Side-chain swaps in a nanobody against a bacterial NUDIX hydrolase

The nanobody covers a patch of this bacterial NUDIX hydrolase made mostly of strands and loops, where exposed aromatic rings lie among charged and polar side chains. All structures and outcomes here are model predictions, and none comes from an experiment.

Target sequence: MAGFNLRVYGLVINEQQEILLSDERRSGISFTKFPGGGVNENEGILDALHREFREELGSDILSSSFFYFNDFYQNSAFRKEDSLVVFYYLVKIKSDFQLPKGDDLPLGSNDPSDFERFRWVPLKGFMEELLTFPLDREAMKKLIAFHLQ

Starting nanobody: QVQLVESGGGLVQAGGSLTLSCVASGRTSDLIIMGWFRQAPGKEREFVAAIGLVNGGTNYADSVKGRFTISRDDAKNTVYLQMNSLKPEETAVYYCAAISLGGSGRGYEAYQYWGQGTQVTVSS

In silico complex, binder last:
């Protein structure tokens, strides 16, 4: 039976006009995404966003506003039984927020070992291909267009 | 909420070939990586191969490069491991495993979902 898989991500932009991204490598496969995750049963979308920020970043959200969701059907052949719906919120966190401890290995290393880290990436000149997932790329295109207005 | 089921194991003579299959079912939309691990008696579970479900990248353990090929059939939610030129020391239980978004950990601890395993026996 087909169902909906709901996810929520935070678009965190600091005063230097940089956006917060997560980089991960697992089993030699690298990916880059926004902070966030799945919406569990019995919680609201914003509840999930707050929970994920505490779990991933150790940070509370000061304010959030809805930005974008994919209002078109999204699946892949491998995921054809479920519809993926992803909600993107503009998020502000404390100005003295410090990035969580990450792995020492730099992104793009030839070392195949796994890692996780967060980094700030400038909005100016942002290449959407840095983001691994097509829906995140769509959200980023919208954000850049919005930010240039 | 993801189930992984392996098949295709069995007995094969050294130098022979075997194809393993892993079918994923349930809430598979969050899966980003599927892989194969193996465990011989008295040894640690070891990585064999992985495939990225979004970008299609692959990675192999050094010991199997050039002999094993991981692939996928998205229409069937299936990942395959083609094993050629099999050696007796590759006798093991082979496990399919998957990573979903939002998980953490390293090595095999990053994999949230595991199959029950399929036995591969390579006779000399």
């Amino acid at each position: 039976m087909a169902g909906f898989n709901l996810r929520v991500y935070g678009l965190v932009i600091n005063e230097q006009q940089e956006i917060l991204l997560s980089d991960e490598r697992r089993s030699g496969i690298s990916f880059t995404k926004f902070p966030g995750g799945g919406v569990n049963e019995n919680e609201g979308i914003l509840d999930a966003l707050h929970r994920e920020f505490r779990e991933e970043l150790g940070s509370d959200i000061l304010s959030s506003s809805f930005f974008y969701f994919n209002d078109f059907y999204q699946n892949s052949a491998f995921r054809k039984e479920d519809s993926l719906v992803v909600f993107y919120y503009l998020v502000k966190i404390k100005s003295d927020f410090q990035l969580p401890k990450g792995d020492d290995l730099p992104l793009g290393s030839n070392d195949p070992s796994d890692f996780e880290r967060f980094r700030w990436v400038p909005l100016k000149g942002f290449m959407e291909e840095l983001l691994t997932f097509p829906l995140d790329r769509e959200a980023m295109k919208k954000l850049i267009a919005f930010h240039l207005q | 909420q993801v189930q992984l089921v392996e098949s295709g194991g069995g007995l094969v003579q050294a130098g022979g070939s075997l194809t393993l299959s892993c079918v994923a079912s349930g809430r598979t939309s969050d899966l980003i990586i599927m892989g194969w691990f193996r465990q011989a008696p008295g040894k640690e579970r070891e990585f064999v191969a992985a495939i990225g479900l979004v970008n299609g990248g692959t990675n192999y353990a050094d010991s199997v490069k050039g002999r094993f090929t991981i692939s996928r059939d998205d229409a069937k939610n299936t990942v395959y491991l083609q094993m050629n030129s099999l050696k007796p020391e590759e006798t093991a239980v082979y496990y399919c495993a998957a990573i979903s978004l939002g998980g953490s950990g390293r090595g095999y601890e990053a994999y949230q979902y595991w199959g029950q395993g399929t036995q591969v026996t390579v006779s000399s």

Residues are numbered sequentially along each chain, without an antibody numbering scheme, and every swap is in the binder. At the start, the binder's A24, M34 and L53 gather around target F78, and its D30 forms a salt bridge with target R7. Binder I32, V54 and L101 meet target F133, while binder F47, N59 and Y111 surround target S27. This design is the first running best.

Trial 1. G26V/N55R replaces a CDR1 glycine that grazes target D82 and a CDR2 asparagine that grazes target T132. Introduced into this binder, the pair is a large predicted setback for binding, and it is dropped. The variant cannot be placed reliably on the target. Valine may restrict a backbone that needs glycine's freedom, or arginine may fit poorly, but the two effects cannot be separated.

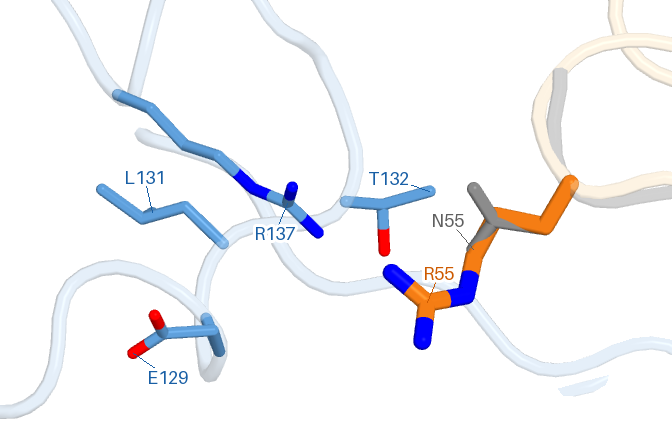
N55R near target E129, T132 and R137, with the designs superimposed and, as in all close-ups, the old side chain gray, the new one orange and target residues blue. Throughout, dashed lines are the polar contacts of just the one model drawn; the text counts only contacts that most of the models share.

Trial 2. Y108R replaces a CDR3 tyrosine that has no lasting contact with the target. Against the running best, it is predicted to give a better binder, and it is carried forward. The arginine finds no stable partner either. Elsewhere, binder N55 gains a hydrogen bond to the backbone of target S30 and the backbone of binder G105 gains one to target R26, while binder R106 stops packing against target D114. The benefit may be indirect, through the way CDR3 settles.

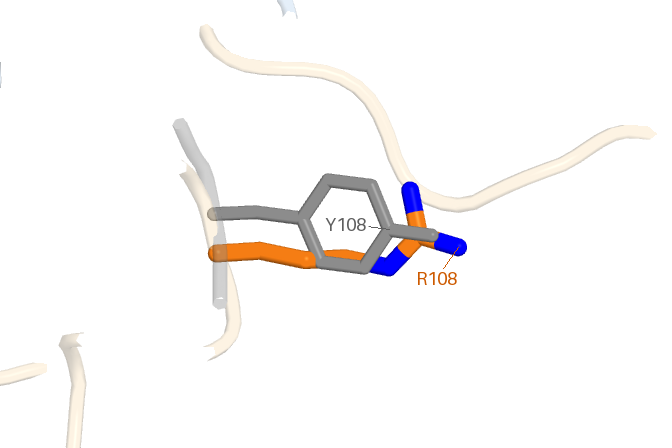
Y108R, with no target residue close enough to be drawn.

Trial 3. T28S/L31I changes CDR1, where T28 brushes target S76, F78 and D82, and L31 brushes target F78. The change seems to help predicted binding, and both swaps join the running best. I31 now rests against target F78, while S28 stays at the fringe. The binder moves somewhat: its V2 reaches target F78, and its G26 and R72 hydrogen-bond to target R79 and A77, respectively. Hydrogen bonds from binder R27, S29 and D30 to target N5 are lost. A closer fit around the F78 loop plausibly outweighs that loss, though neither swap can claim the credit alone.

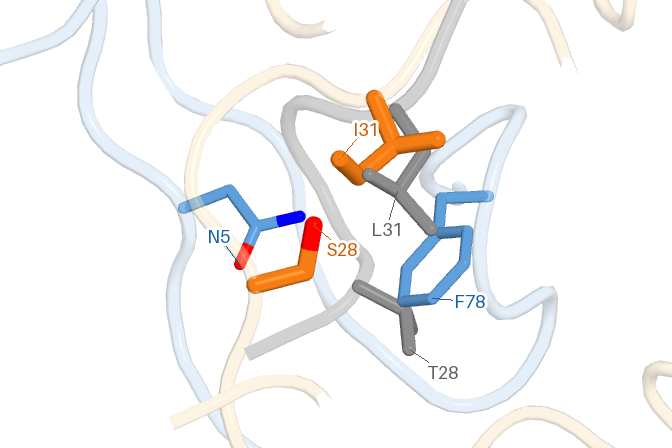
T28S/L31I beside target N5 and F78, with the designs superimposed.

Trial 4. A50W/Y111N replaces a CDR2 alanine lying just within reach of target S27 and I29, and a CDR3 tyrosine that packs against and hydrogen-bonds to target S27. Relative to the running best, the pair makes a much poorer binder in the model, and it is set aside. The nanobody docks differently, with W50 against target F4 and S83 and N111 out of regular contact. Added bulk and the loss of the tyrosine could each disrupt the original fit.

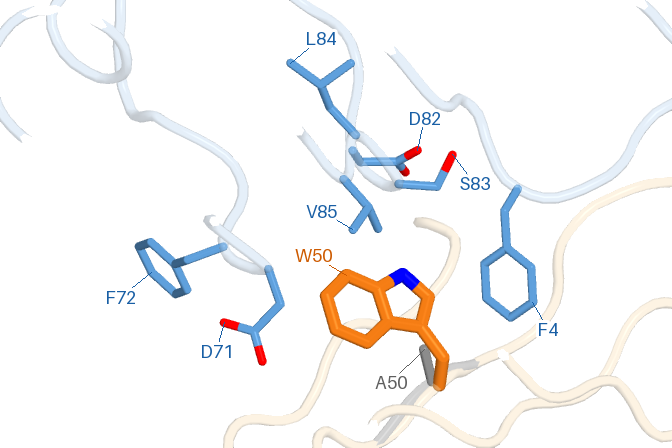
A50W with target F4, S83 and L84, with the designs superimposed.

Trial 5. G52S/G102R/A110S alters three small residues. G52 in CDR2 skims target I29, G102 in CDR3 skims target G36, E52, E55 and E56, and A110 has no consistent partner. Introduced together, the swaps are a large setback for predicted binding and are not kept. S52 presses against target I29, R102 hydrogen-bonds to target N40, and S110 meets target R26. The binder slides, losing the contacts of its V2, I33 and L101 with target F78, R26 and F31, respectively. The new contacts look reasonable and do not explain so large a drop.

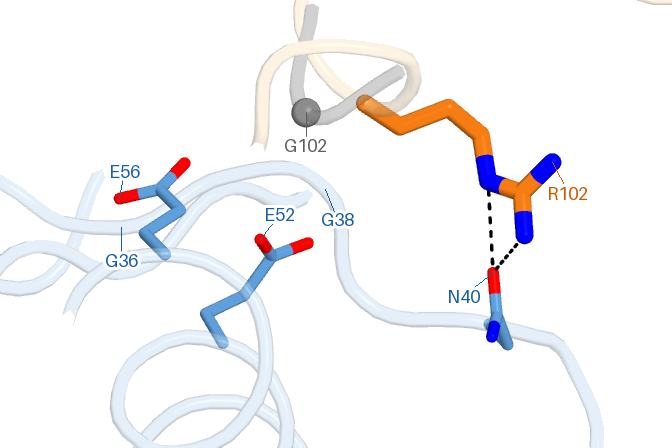
G102R among target G38, N40, E52 and E56.

Trial 6. In R27H/S28T/G105D, the outgoing R27 lightly touches target E41, S28 lightly touches target N5 and F78, and the G105 backbone hydrogen-bonds to target R26. Against the running best, the set is predicted to weaken binding, so it is discarded. T28 leans on target F78, but H27 only skims target F4 and N5. D105 gives up the R26 bond and lies near target N40 and E55, where like charges may repel. The binder also moves, breaking the bond from its R72 to target A77, which may add to the cost.

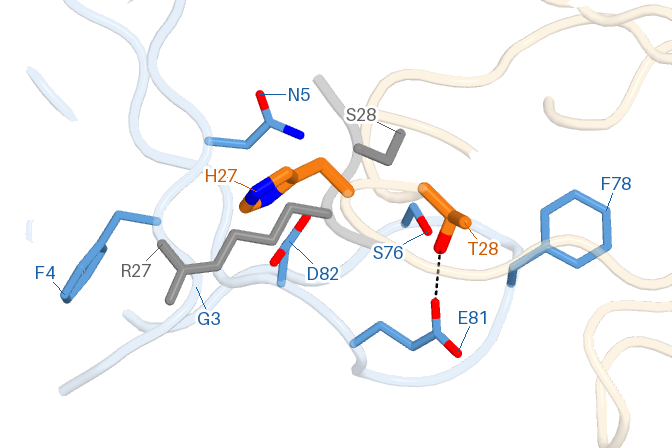
R27H and S28T near target F4, N5 and F78, with the designs superimposed.

Trial 7. S28A/D30E/I32L makes conservative changes in CDR1. S28 sits at the edge of target N5 and F78, D30 forms its salt bridge with target R7 and bonds to the G38 backbone, and I32 lies against target F31 and F133. The change seems to hurt computed binding and is left behind. L32 keeps the same partners, and A28 only grazes target N5. E30 keeps the salt bridge but trades target G38 for S76 and A77, while binder L101 loses target F31. Preserving charge and hydrophobicity may not be enough when side-chain length and branching change.

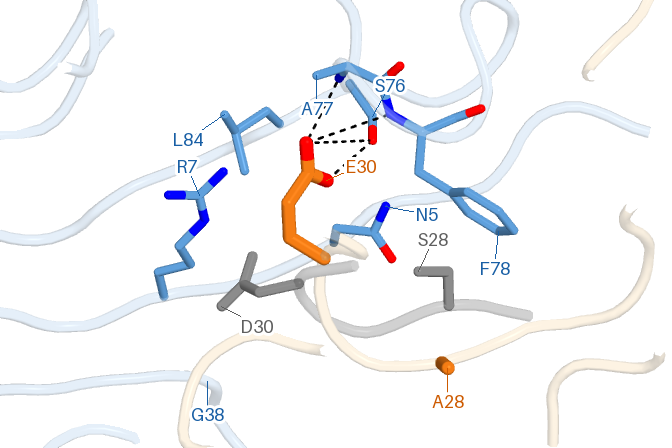
S28A and D30E near target N5, R7, S76 and A77.

Trial 8. V54H/G57A/S104Y replaces V54, which rests on target F133, along with G57 and S104, which brush target I29 and R26, respectively. Relative to the running best, the predicted result is a roughly equivalent binder, and the swaps are not adopted. H54 still meets target F133, A57 still brushes target I29, and Y104 lies against target E55. These positions appear fairly tolerant, although opposing effects could be cancelling.

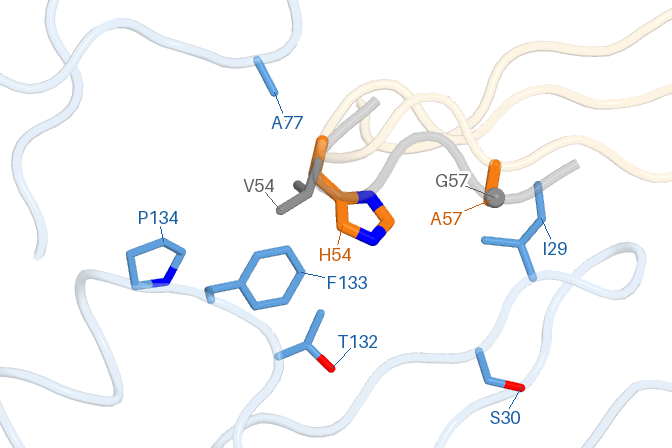
V54H and G57A near target I29, S30 and F133.

Trial 9. D30E/I31M/A50K changes the aspartate that holds target R7 and G38, the isoleucine on target F78, and the alanine near target S27 and I29. Introduced into this binder, the set is a severe predicted setback and is rejected. No dependable binding geometry emerges. D30E has already appeared in a variant that stayed docked, so suspicion falls more on the long, flexible methionine and lysine.

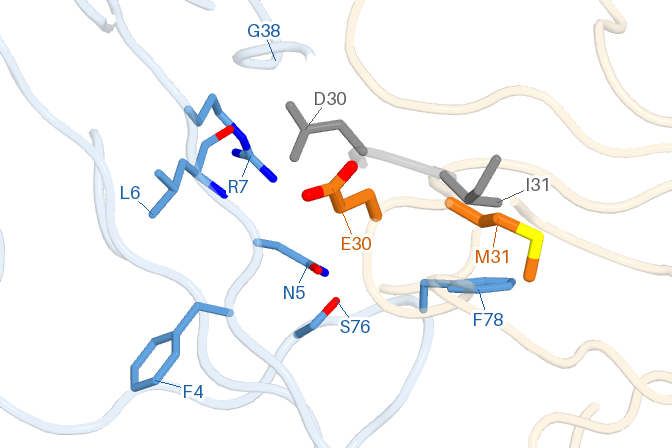
D30E and I31M near target R7, G38 and F78, with the designs superimposed.

Trial 10. A50M alone lengthens the small side chain next to target S27 and I29. Against the running best, it is predicted to leave a far poorer binder, and the alanine stays. Again the model finds no convincing way to seat the nanobody. This single swap suggests that there is little room at position 50, which also fits the results with tryptophan and lysine.

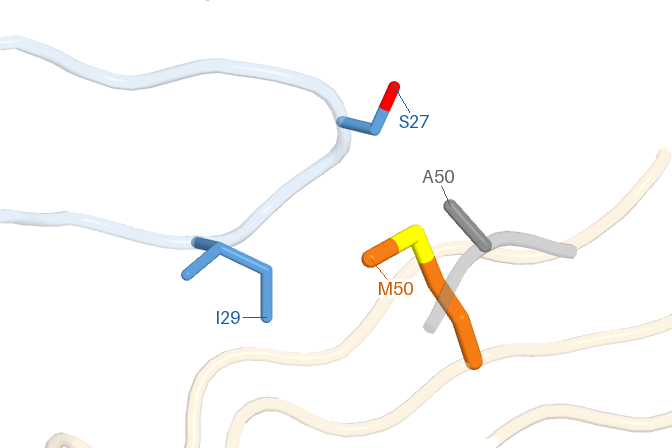
A50M beside target S27 and I29.

Trial 11. L101Q/G102D puts polar side chains into CDR3. L101 nestles among target R7, F31, K33 and F133, and G102 lies loosely by target G36, E52, E55 and E56. The change seems to hurt binding in the prediction, and it is dropped. Q101 hydrogen-bonds to target Y9 but loses F31 and K33, while D102 forms a salt bridge with target R7 and bonds to the G38 backbone. The new bonds may not repay the cost of stripping water from polar groups and giving up leucine's packing.

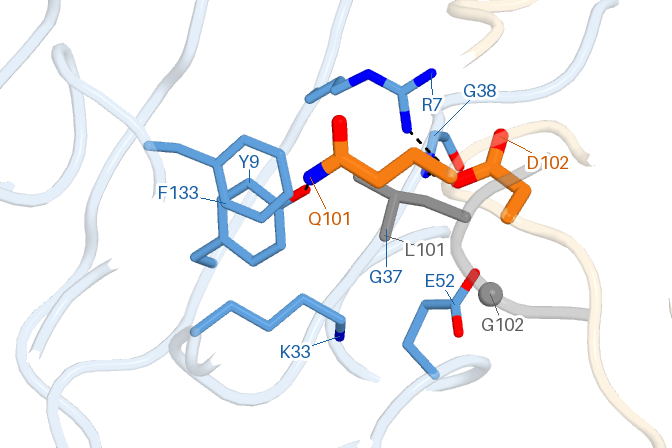
L101Q/G102D among target R7, Y9, K33 and G38.

Trial 12. G57D/G102R/A110S replaces G57, which grazes target I29, together with G102 near the target's glutamates and the unpartnered A110. Relative to the running best, the set makes a better predicted binder, and all three swaps are carried forward. D57 brushes target I29 and S30, R102 lies against target N40, and S110 hydrogen-bonds to target R26 and D114. The binder readjusts, and its I33 and L101 let go of target R26 and F31, respectively. Trial 5 shares G102R/A110S on the same background, so the difference lies in keeping G52, adding D57, or both.

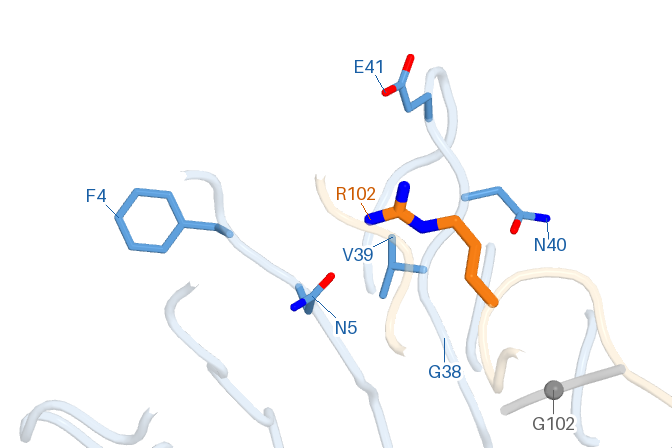
G102R near target G38, N40 and E41, with the designs superimposed.

Trial 13. G52Y/Y111M replaces the glycine beside target I29 and the tyrosine bonded to target S27. Introduced into this binder, the pair is a major setback for modelled binding and is not retained. The nanobody adopts another orientation, with Y52 against target F72 and Y73 and bonded to the L84 backbone, and M111 against target I45 and F87. Serine at 52 also accompanied a large drop, so this position may have no room for a side chain, though neither swap there is tested alone.

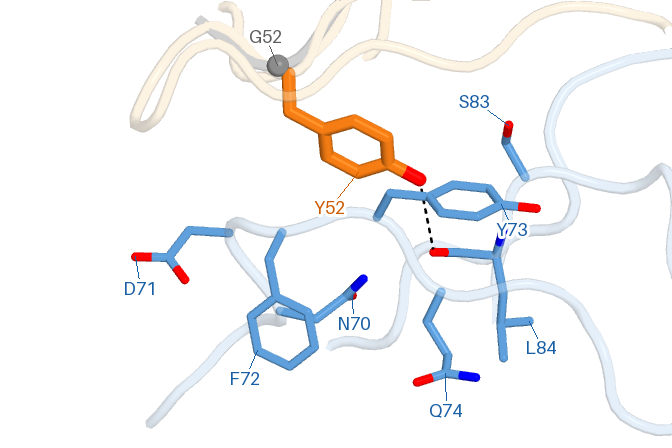
G52Y with target F72, Y73 and L84, with the designs superimposed.

Trial 14. L101N/Y111L changes the leucine, which now rests only on target R7, and the tyrosine at target S27. Against the running best, the pair is predicted to bind less well, and it is set aside. N101 touches target R7 and K33 and bonds to R7 through its backbone, but L111 holds no regular contact. The binder shifts, and its S110 loses the bond to target R26. Like asparagine and methionine, leucine at 111 lacks the ring and hydroxyl that probably suit target S27.

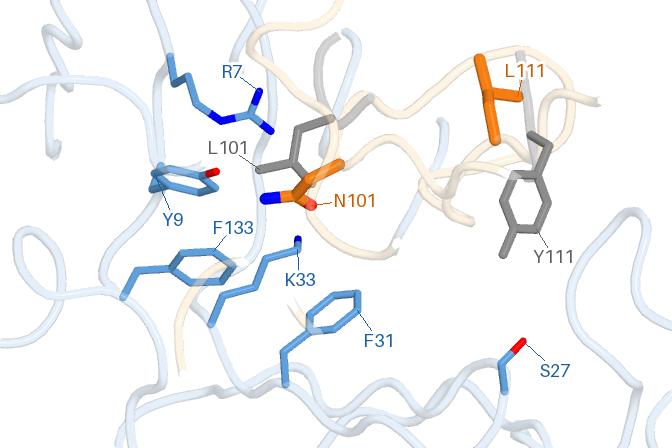
L101N/Y111L with target R7, S27 and K33.

Trial 15. L101F/R106L replaces the leucine on target R7 and an arginine that forms a salt bridge with target E116 and bonds to the E56 backbone. The change seems to hurt predicted binding, and the running best stands. F101 still lies on target R7, while L106 merely rests against target E55, and binder S110 again loses target R26. Removing a positive charge from an acidic patch is a likely cause, though the phenylalanine may contribute.

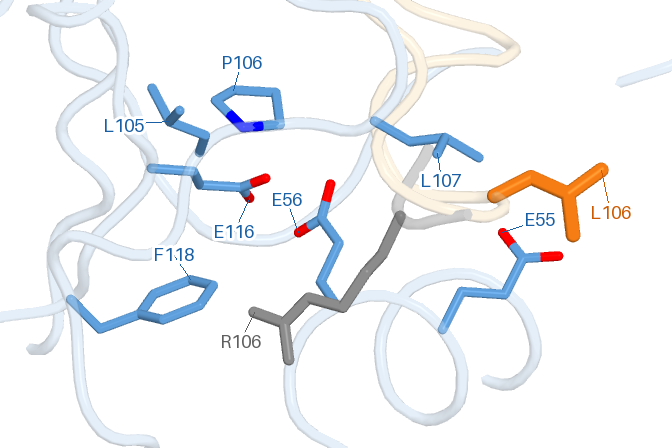
R106L among target E55, E56 and E116.

The best design overall comes from trial 12 and carries T28S/L31I/G57D/G102R/Y108R/A110S. It is predicted to bind far better than the starting nanobody, with a confidently modelled interface in which binder R108 now forms a salt bridge with target E55.

Final sequence: QVQLVESGGGLVQAGGSLTLSCVASGRSSDIIIMGWFRQAPGKEREFVAAIGLVNGDTNYADSVKGRFTISRDDAKNTVYLQMNSLKPEETAVYYCAAISLRGSGRGRESYQYWGQGTQVTVSS

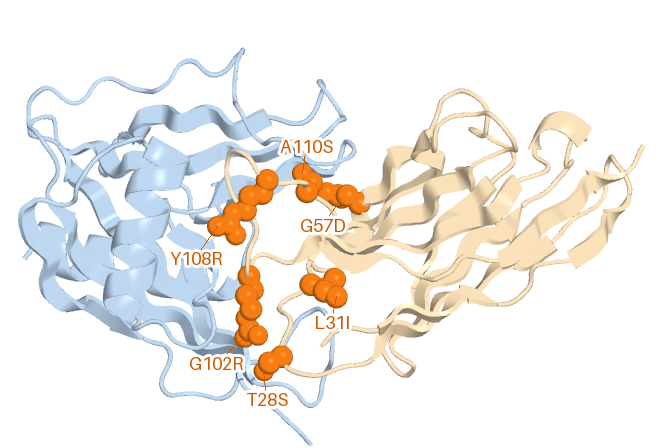
The whole final complex, with the target pale blue, the binder pale orange and the side chains that differ from the start as orange spheres.

The predictions favor nonpolar side chains against the target's exposed rings: binder A24, I31 and L53 around F78, I32 on F31, and V54 on F133. At target R7 they favor the short acid D30 with L101 alongside. Around target S27 they favor keeping F47, N59 and Y111. The target's acidic side suits a positive CDR3, with R106 at E116 and R108 at E55, supported by R102 against target N40 and a serine at 110 that bridges target R26 and D114.

The clearest thing to avoid is enlarging binder A50. With less certainty, since those swaps come in groups, the predictions also argue for keeping G52 and against replacing L101, R106 or Y111. New hydrogen bonds and salt bridges are no guarantee of better predicted binding when the existing fit is disturbed to make them.